The binding site on this DUF1652 domain-containing protein from Pseudomonas poses a problem of mixed chemistry. Its helices and loops present aromatic rings, methionines and small alanines, interspersed with polar and charged groups. An antibody has to cover the greasy parts without burying polar atoms that are left with no partner.

Target sequence: MRNRVERMSLCSYVQAFFPMNFDVTLDRSDVNPDHRVLTVRDAVTHNTAVYEGPLLAIIDICSMGDIAARMCSQLAEQATGPRKSHLEMRQRA

Starting antibody Fv: VH: DVQLQQSGAELVRPGASVKLSCKASGYTFTDYAMHWVKQTPVHGLEWIGAIDPEYGLNAYSQKFKGKATKTADKSSSTAYMELRSLTSEDSAVYYCTIFVPSDDKTLYWGQGTLVTVSS VL: DIVMTQSPKSMSMSVGERVTLSCKASENIAYGLSWYQQKPEQSPKLLIYGASIRVTGVPDRFTGSGSATDFTLTLSSVQAEDLADYYCGQDYPGPWTFGAGTKLELK

Here is the predicted structure of the unmutated complex.
Amino acid sequence: MRNRVERMSLCSYVQAFFPMNFDVTLDRSDVNPDHRVLTVRDAVTHNTAVYEGPLLAIIDICSMGDIAARMCSQLAEQATGPRKSHLEMRQRA
Amino acid sequence: DVQLQQSGAELVRPGASVKLSCKASGYTFTDYAMHWVKQTPVHGLEWIGAIDPEYGLNAYSQKFKGKATKTADKSSSTAYMELRSLTSEDSAVYYCTIFVPSDDKTLYWGQGTLVTVSS
Amino acid sequence: DIVMTQSPKSMSMSVGERVTLSCKASENIAYGLSWYQQKPEQSPKLLIYGASIRVTGVPDRFTGSGSATDFTLTLSSVQAEDLADYYCGQDYPGPWTFGAGTKLELK
Repeated sequence: MRNRVERMSLCSYVQAFFPMNFDVTLDRSDVNPDHRVLTVRDAVTHNTAVYEGPLLAIIDICSMGDIAARMCSQLAEQATGPRKSHLEMRQRA
Repeated sequence: DVQLQQSGAELVRPGASVKLSCKASGYTFTDYAMHWVKQTPVHGLEWIGAIDPEYGLNAYSQKFKGKATKTADKSSSTAYMELRSLTSEDSAVYYCTIFVPSDDKTLYWGQGTLVTVSS
Repeated sequence: DIVMTQSPKSMSMSVGERVTLSCKASENIAYGLSWYQQKPEQSPKLLIYGASIRVTGVPDRFTGSGSATDFTLTLSSVQAEDLADYYCGQDYPGPWTFGAGTKLELK
């Protein structure tokens, strides 16, 4: 049943955290009404990543940024190899 | 036709505030997040942030927290950005822009608003 | 923030010549690279997203390539209307960040 899709503007706002080549969908969870299912597909590679969590995490800017960074890193690993952060490189030095 | 019409050029004094506007037409205003971008010769293009006009959710670049405040008025299909405590470093062209993530993905841009801060 | 480094800073060309512009990201951004064109007194215009996908209406002479950290924009045969500033940008994660640009001028 597809009737759990969020409003277009919220999905479009969430899109702002992802590269333009990603197709982003945001659905309501069938099991937990306070949760959302965020699906991201890289239109270049066709790889996907999925996050399920509370709506409050998605509308909180810091949490959404962290969610997006993890999903993007996951897809980047699948496409081109491991992604390294400046903090990870400093910790290794 | 999608259009973003920005307010006219501003000449303002240091320490003042200015409120810029971006009026949308040709699409449903609440369908897409509104982004704001600053352009200067020194720093080039800088993303300020985005606002969801339906729910008022705001994201800001860390650099612009406390400097810029974004709002949206659904009834007039207009997004606003207020810049406070202006200094010469705020002199720039400011753009509003939307990303349309449909099959023919693209960006639509306003024409830009020049803000000049001088005494 | 992810730093985008463009080269060259400027380039003088004759109409019909092949042009190659470079953009490097400080972190792996997979295919999350966009190219923008800006003509004098105009807004930026998105040419390419996803490193290689042309926006509808962008001529075939514009070709984007690369992944991860190294990206290239190639104009196969420069036209007078292509003389502009070109920016790369990554639009994820967090703030969009842009290169300093490459100015393409007529010789």

Numbering runs sequentially along each chain. All structures and binding effects here are model predictions, and experiments might tell a different story.

## Round 1: heavy-chain 31

Swapping heavy-chain Asp31 to Tyr leaves predicted binding about the same. The aspartate only grazes target Met8, Ser9 and Ser12, whereas the tyrosine rests against Met8 and hydrogen-bonds to Ser12 through its backbone. Light-chain Asn28 meanwhile loses touch with target Arg83, perhaps offsetting the gain. The starting design stays.

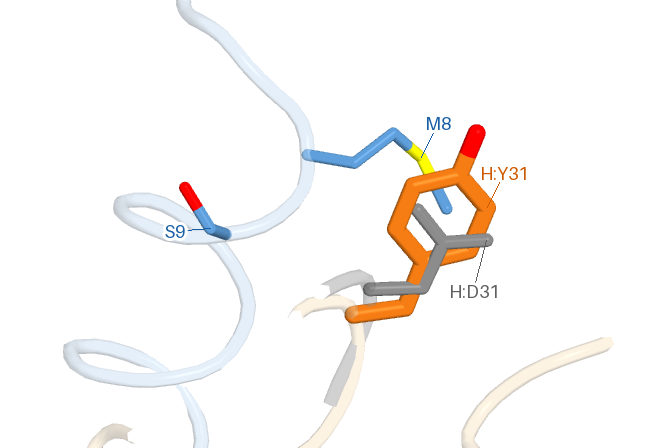
Heavy-chain Asp31 to Tyr near target Met8 and Ser9, with the old side chain gray, the new one orange and target residues blue. Each close-up shows one of several predicted models, with close polar atoms joined by dashes; the text follows the consensus of the predictions, so the two can differ.

## Round 2: heavy-chain 52 and 105

Heavy-chain Asp52 to Glu, together with Lys105 to Arg, is predicted to boost binding. The longer glutamate keeps the contact with target Tyr13 and reaches Ser9 for a hydrogen bond. Arginine preserves lysine's salt bridge to target Asp23 and its bond to the Met20 backbone, trading the bond to the Phe22 backbone for packing against Asn21. Extra reach at unchanged charge may help, but the pose also shifts, and neither swap can be credited alone. This becomes the best design so far.

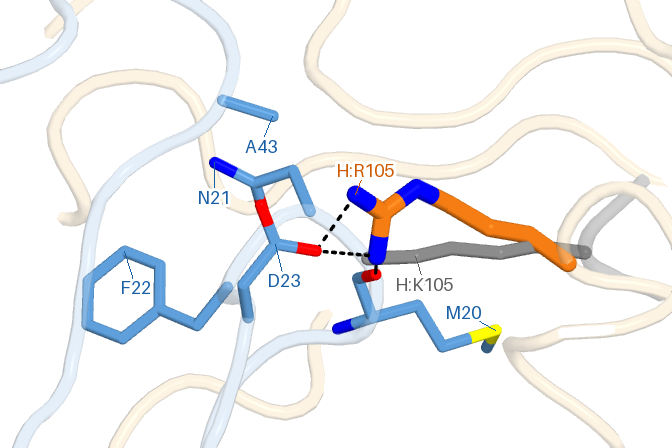
Heavy-chain Lys105 to Arg beside target Met20, Asn21, Phe22 and Asp23.

## Round 3: light-chain 50 and 91

With light-chain Gly50 to Asn and Asp91 to Val, the design ranks far lower. Gly50 had skimmed target Asn21 and Val44, while Asp91 lay against Pro19 and hydrogen-bonded to the Met20 backbone. Valine's side chain cannot make such a bond, and asparagine may crowd the glycine's space, but the variant yields no reliable structure in which to check either idea. Both swaps are dropped.

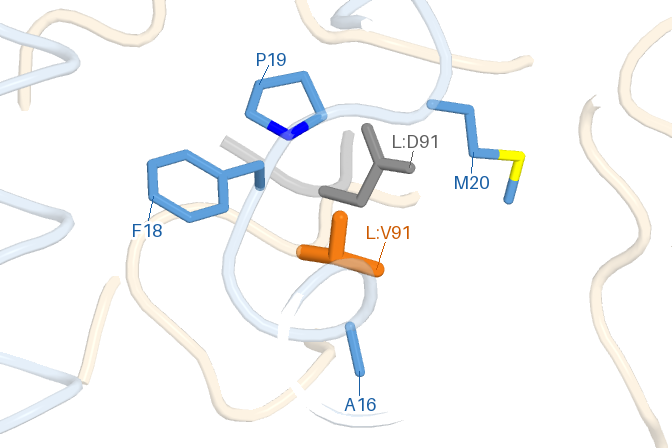
Light-chain Asp91 to Val with target Phe18, Pro19 and Met20.

## Round 4: heavy-chain 57 and 99

Predicted binding is weaker when heavy-chain Leu57 goes to Ala and Phe99 to Tyr. Alanine still touches target Tyr13 but no longer reaches Ile59. Tyrosine meets target Gln15 and Met20 just as phenylalanine did, with no new hydrogen bond for its hydroxyl. Lost hydrophobic cover or an unpartnered hydroxyl could be responsible, and neither swap is kept.

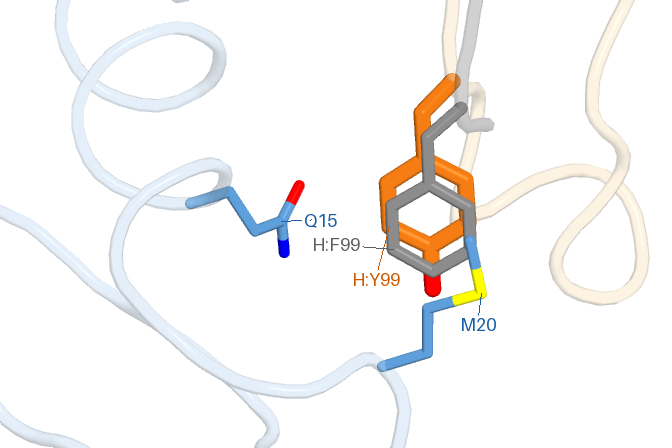
Heavy-chain Phe99 to Tyr against target Gln15 and Met20.

## Round 5: light-chain 91

Light-chain Asp91 to Asn is expected to enhance affinity. The residue stays against target Pro19, but its hydrogen bond moves from the backbone of Met20 to that of Phe18. A neutral amide can donate to a backbone carbonyl and is probably cheaper to bury than a carboxylate. Salt bridges also appear from heavy-chain Glu54 to target Arg7 and from light-chain Glu27 to target Arg83. Asn91 joins the best design so far.

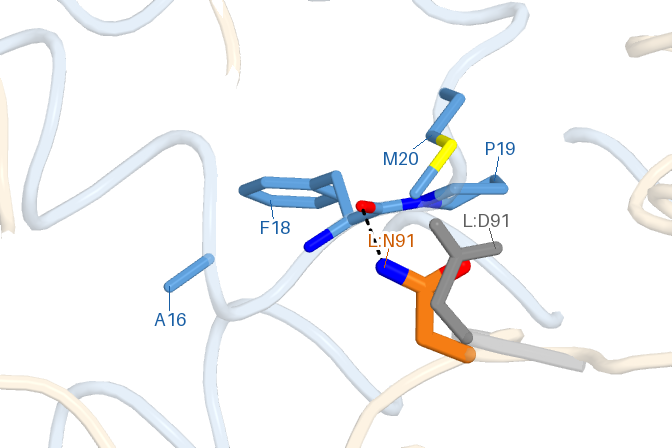
Light-chain Asp91 to Asn alongside target Phe18, Pro19 and Met20.

## Round 6: heavy-chain 54

Heavy-chain Glu54 to Asp ranks about level with the best design so far. Both acids form the salt bridge with target Arg7, whose long, flexible side chain can presumably adjust to either length. Glu54 remains.

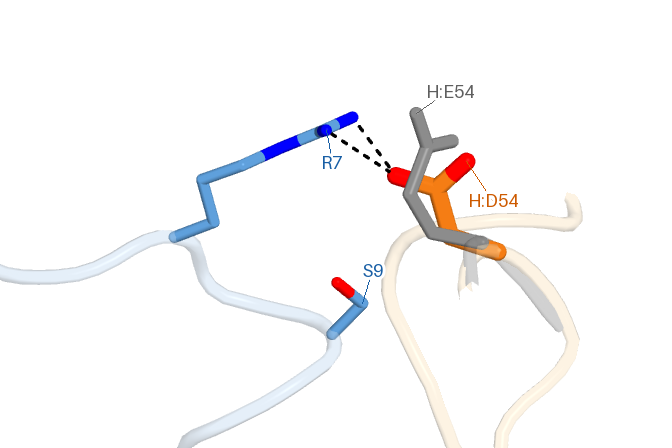
Heavy-chain Glu54 to Asp near target Arg7 and Ser9.

## Round 7: light-chain 49 and 50

Pairing light-chain Tyr49 to Ile with Gly50 to Tyr is predicted to diminish binding sharply. Isoleucine keeps the contacts with target Met20 and Asn21. The new tyrosine does far more than glycine did, pressing on target Pro19, Asn21 and Phe22 and hydrogen-bonding to Asp42. Yet light-chain Glu27 and Asn28 lose their bonds to target Arg83 and Thr80, and heavy-chain Leu57 leaves target Tyr13. The ring may be gaining local contacts by displacing the wider interface. The pair is discarded.

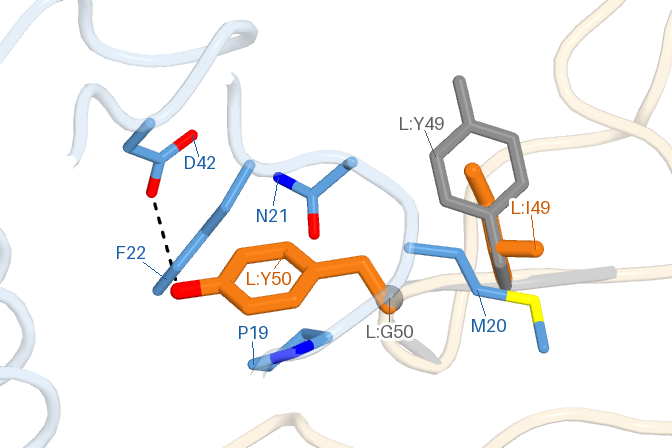
Light-chain Tyr49 to Ile and Gly50 to Tyr near target Pro19 through Phe22 and Asp42, with the old binder laid onto the new pose.

## Round 8: light-chain 50 and 93

Light-chain Gly50 to Asp plus Pro93 to Val ranks much lower. Proline had nestled against target Ala68, Ala69 and Cys72, and its ring probably stiffens the binder's loop. The variant cannot be placed with confidence, so its contacts are unknown. Every replacement of Gly50 so far accompanies a steep fall, which hints at limited room, though each comes with a second swap. Gly50 and Pro93 stay.

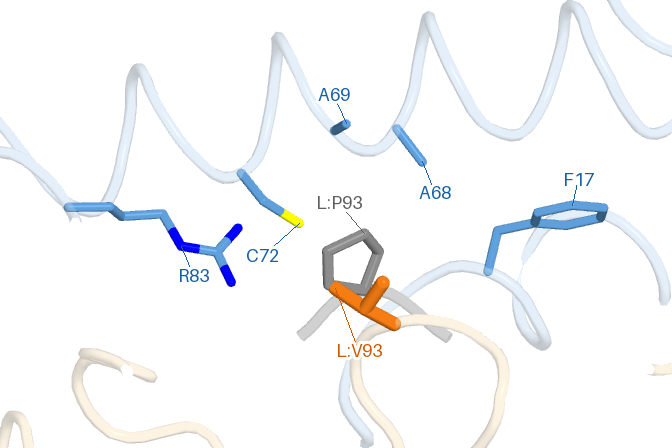
Light-chain Pro93 to Val near target Ala68, Ala69 and Cys72, with the variant laid onto the earlier design's pose.

## Round 9: light-chain 30 and 92

Expected affinity hardly moves with light-chain Ala30 to Leu and Tyr92 to Trp. Leucine extends the contact with target Ala76 to Ala79. Tryptophan still covers target Pro19, Phe22 and Cys72 but gives up tyrosine's hydrogen bonds to the Cys72 and Ala76 backbones, and light-chain Glu27 and Asn28 lose polar contacts too. Added hydrophobic surface may roughly pay for these losses. Neither swap is carried forward.

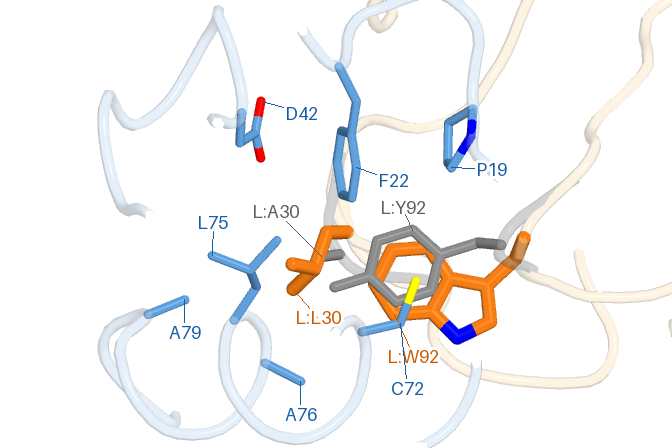
Light-chain Ala30 to Leu and Tyr92 to Trp among target Pro19, Phe22, Cys72, Ala76 and Ala79.

## Round 10: light-chain 30 and 32

Light-chain Ala30 to Trp, combined with Gly32 to Gln, is expected to reduce affinity greatly. Tryptophan adds target Thr80 to the Ala76 contact, and glutamine pushes against Pro19 and Phe22 where glycine was scarcely in contact. Heavy-chain Arg105 now lies near the like charge of target Arg41. Light-chain Glu27 and Asn28 again lose bonds, but they did so in round 9 without a net penalty, so crowding or repulsion seems the likelier cause. The variant is set aside.

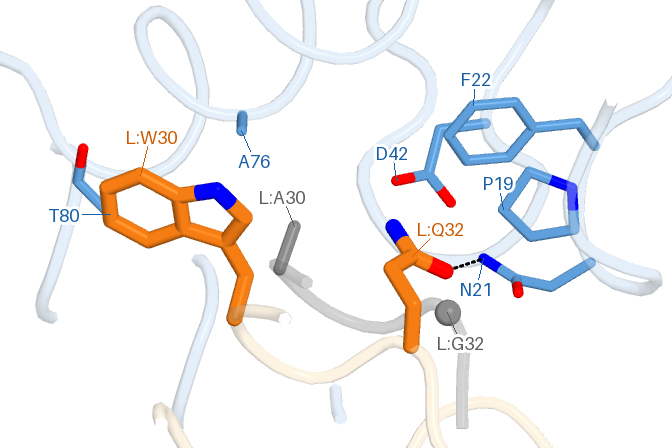
Light-chain Ala30 to Trp and Gly32 to Gln near target Pro19, Phe22, Ala76 and Thr80.

## Round 11: light-chain 91

Changing light-chain Asn91 to Leu weakens predicted binding. Leucine is similar in size, yet it loses the hydrogen bond to the target's Phe18 backbone and only brushes Phe17, Phe18 and Pro19. With the aspartate and valine results, this suggests that the position needs a neutral polar partner for the target's backbone, despite the greasy side chains nearby. Asn91 is retained.

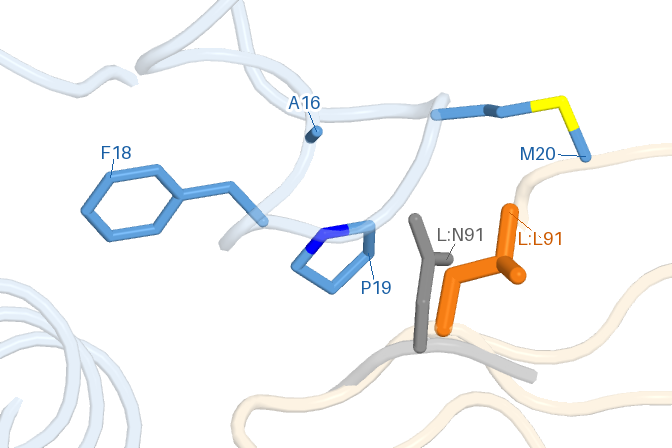
Light-chain Asn91 to Leu beside target Phe18, Pro19 and Met20.

## Round 12: heavy-chain 57 and 101

The design with heavy-chain Leu57 to Phe and Pro101 to Asn ranks higher. Phenylalanine keeps leucine's contacts with target Tyr13 and Ile59 and spreads onto Leu10. Asparagine lies against target Gln15, as proline did, and adds a hydrogen bond to it. A broader ring on a hydrophobic patch and an amide facing an amide are both plausible gains, though their shares cannot be separated. Both enter the best design so far.

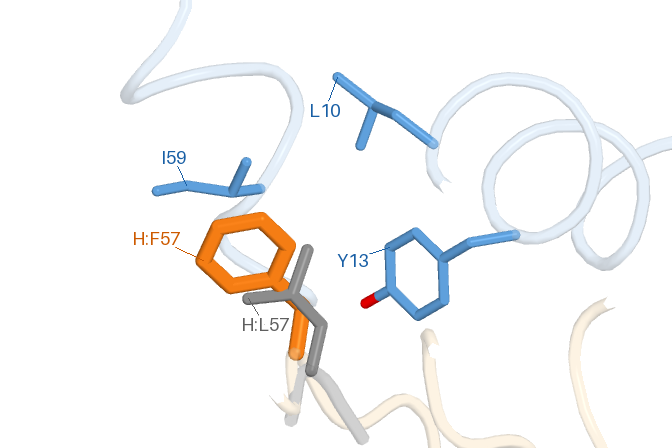
Heavy-chain Leu57 to Phe against target Leu10, Tyr13 and Ile59.

## Round 13: heavy-chain 30 and 51

Heavy-chain Thr30 to Gly and Ile51 to Ser together are predicted to diminish binding. Before and after, these positions make only glancing contact with target Ser9 and Tyr13 respectively, so direct contacts do not explain the result. Heavy-chain Asn58, Ala59 and Tyr60, however, lose their hold on target Tyr13, Phe17 and Ile61. Ile51 may brace that stretch from within the antibody. Neither swap survives.

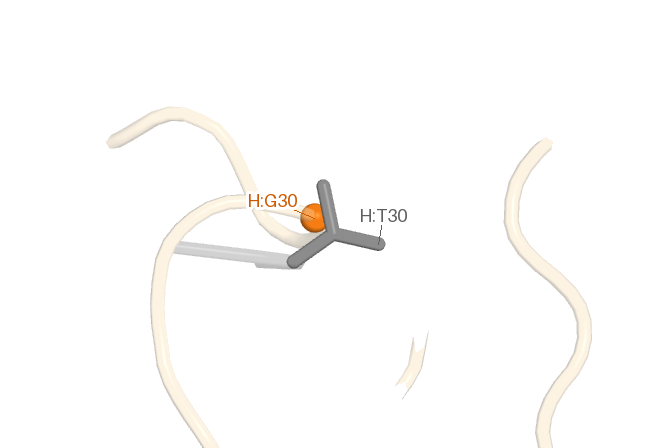
Heavy-chain Thr30 to Gly, with no target residue close enough to be drawn.

## Round 14: heavy-chain 33 and light-chain 49

Predicted binding is much weaker with heavy-chain Ala33 to Gly and light-chain Tyr49 to His. Glycine keeps the backbone hydrogen bond to target Ser12 but lacks the methyl that touched Ser12 and Tyr13. Histidine stays against target Asn21 while losing Met20. Each swap removes nonpolar contact, which probably loosens the fit on both sides of the interface. Both are rejected.

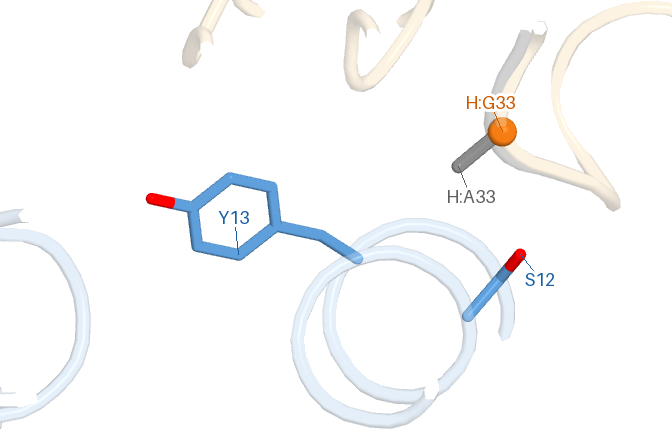
Heavy-chain Ala33 to Gly beside target Ser12 and Tyr13.

## Round 15: light-chain 34

Light-chain Ser34 to Leu, on its own, ranks far lower. Serine sits just at the edge of target Met20, and leucine makes full contact, which sounds attractive for a methionine. But heavy-chain Pro53, Ala59 and Tyr60 lose their contacts with target Ser9, Phe17 and Ile61. The space around Met20 is probably already full, so that extra bulk nudges the target away from the heavy chain. Ser34 stays.

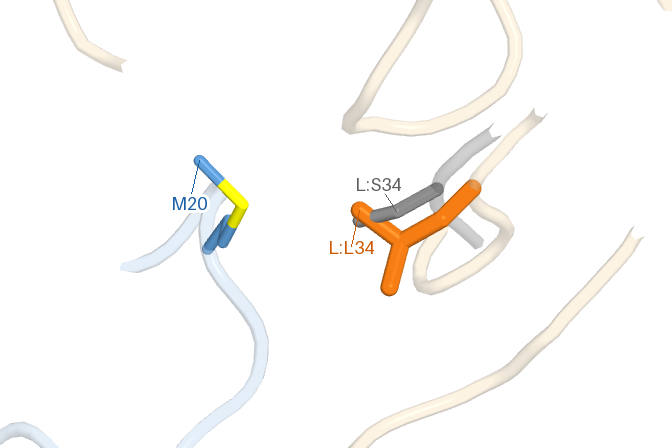
Light-chain Ser34 to Leu next to target Met20.

## Round 16: light-chain 31 and 92

Swapping light-chain Tyr31 to Asp and Tyr92 to Leu is expected to reduce affinity. Aspartate gains a hydrogen bond to target Asn21, but it abandons Val44 and Thr45 and brings a negative charge close to Asp42. Leucine keeps target Pro19 and Cys72 while losing Phe22, Ala76 and tyrosine's hydrogen bonds to the helix backbone. Repulsion and lost aromatic surface may both contribute, and the pair is not adopted.

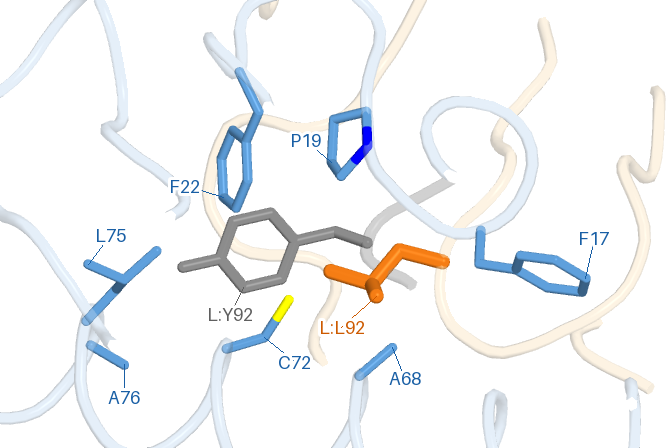
Light-chain Tyr92 to Leu among target Pro19, Phe22, Cys72 and Ala76.

## What this target wants

The best design overall comes from round 12, with heavy-chain Glu52, Phe57, Asn101 and Arg105 and light-chain Asn91. It ranks far higher than the start, and its interface is predicted with confidence.

Final design: VH: DVQLQQSGAELVRPGASVKLSCKASGYTFTDYAMHWVKQTPVHGLEWIGAIEPEYGFNAYSQKFKGKATKTADKSSSTAYMELRSLTSEDSAVYYCTIFVNSDDRTLYWGQGTLVTVSS VL: DIVMTQSPKSMSMSVGERVTLSCKASENIAYGLSWYQQKPEQSPKLLIYGASIRVTGVPDRFTGSGSATDFTLTLSSVQAEDLADYYCGQNYPGPWTFGAGTKLELK

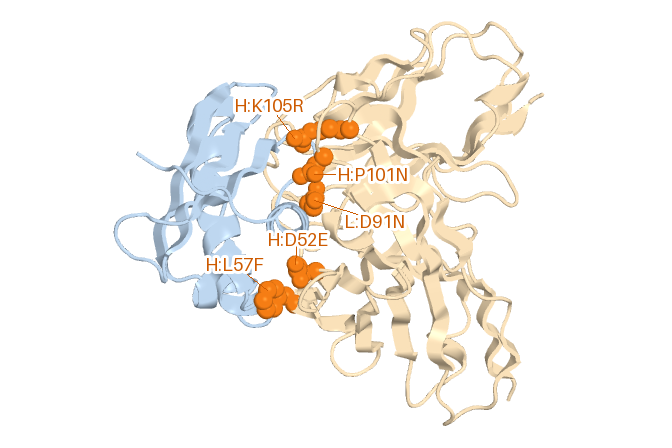
The whole final complex, with the target pale blue, the binder pale orange and side chains that differ from the start as orange spheres.

The predictions favor snug hydrophobic cover of target Met20, supplied by heavy-chain Phe99 and Leu107 and light-chain Leu46, Tyr49 and Trp96. Beside it, they prefer a neutral amide at light-chain 91 to bond with the target's Phe18 backbone, the clearest single gain. A large aromatic at light-chain 92 suits target Pro19, Phe22 and Cys72.

On the heavy chain, the favored combination has a broad hydrophobic side chain at 57 over target Leu10, Tyr13 and Ile59, with Ala33 against Ser12 and Tyr13. Around these sit an acid at 52 reaching target Ser9, an amide at 101 facing Gln15 and a positive charge at 105 for Asp23. These preferences come from paired swaps and are individually less certain.

The predictions argue against bulk at light-chain 34 and, more tentatively, at 32 and 50. They also disfavor a purely hydrophobic residue at light-chain 91, and probably an acid near target Asp42 or the trimming of supporting residues such as heavy-chain Ile51. Here a new contact seems worthwhile only when the rest of the interface can stay seated.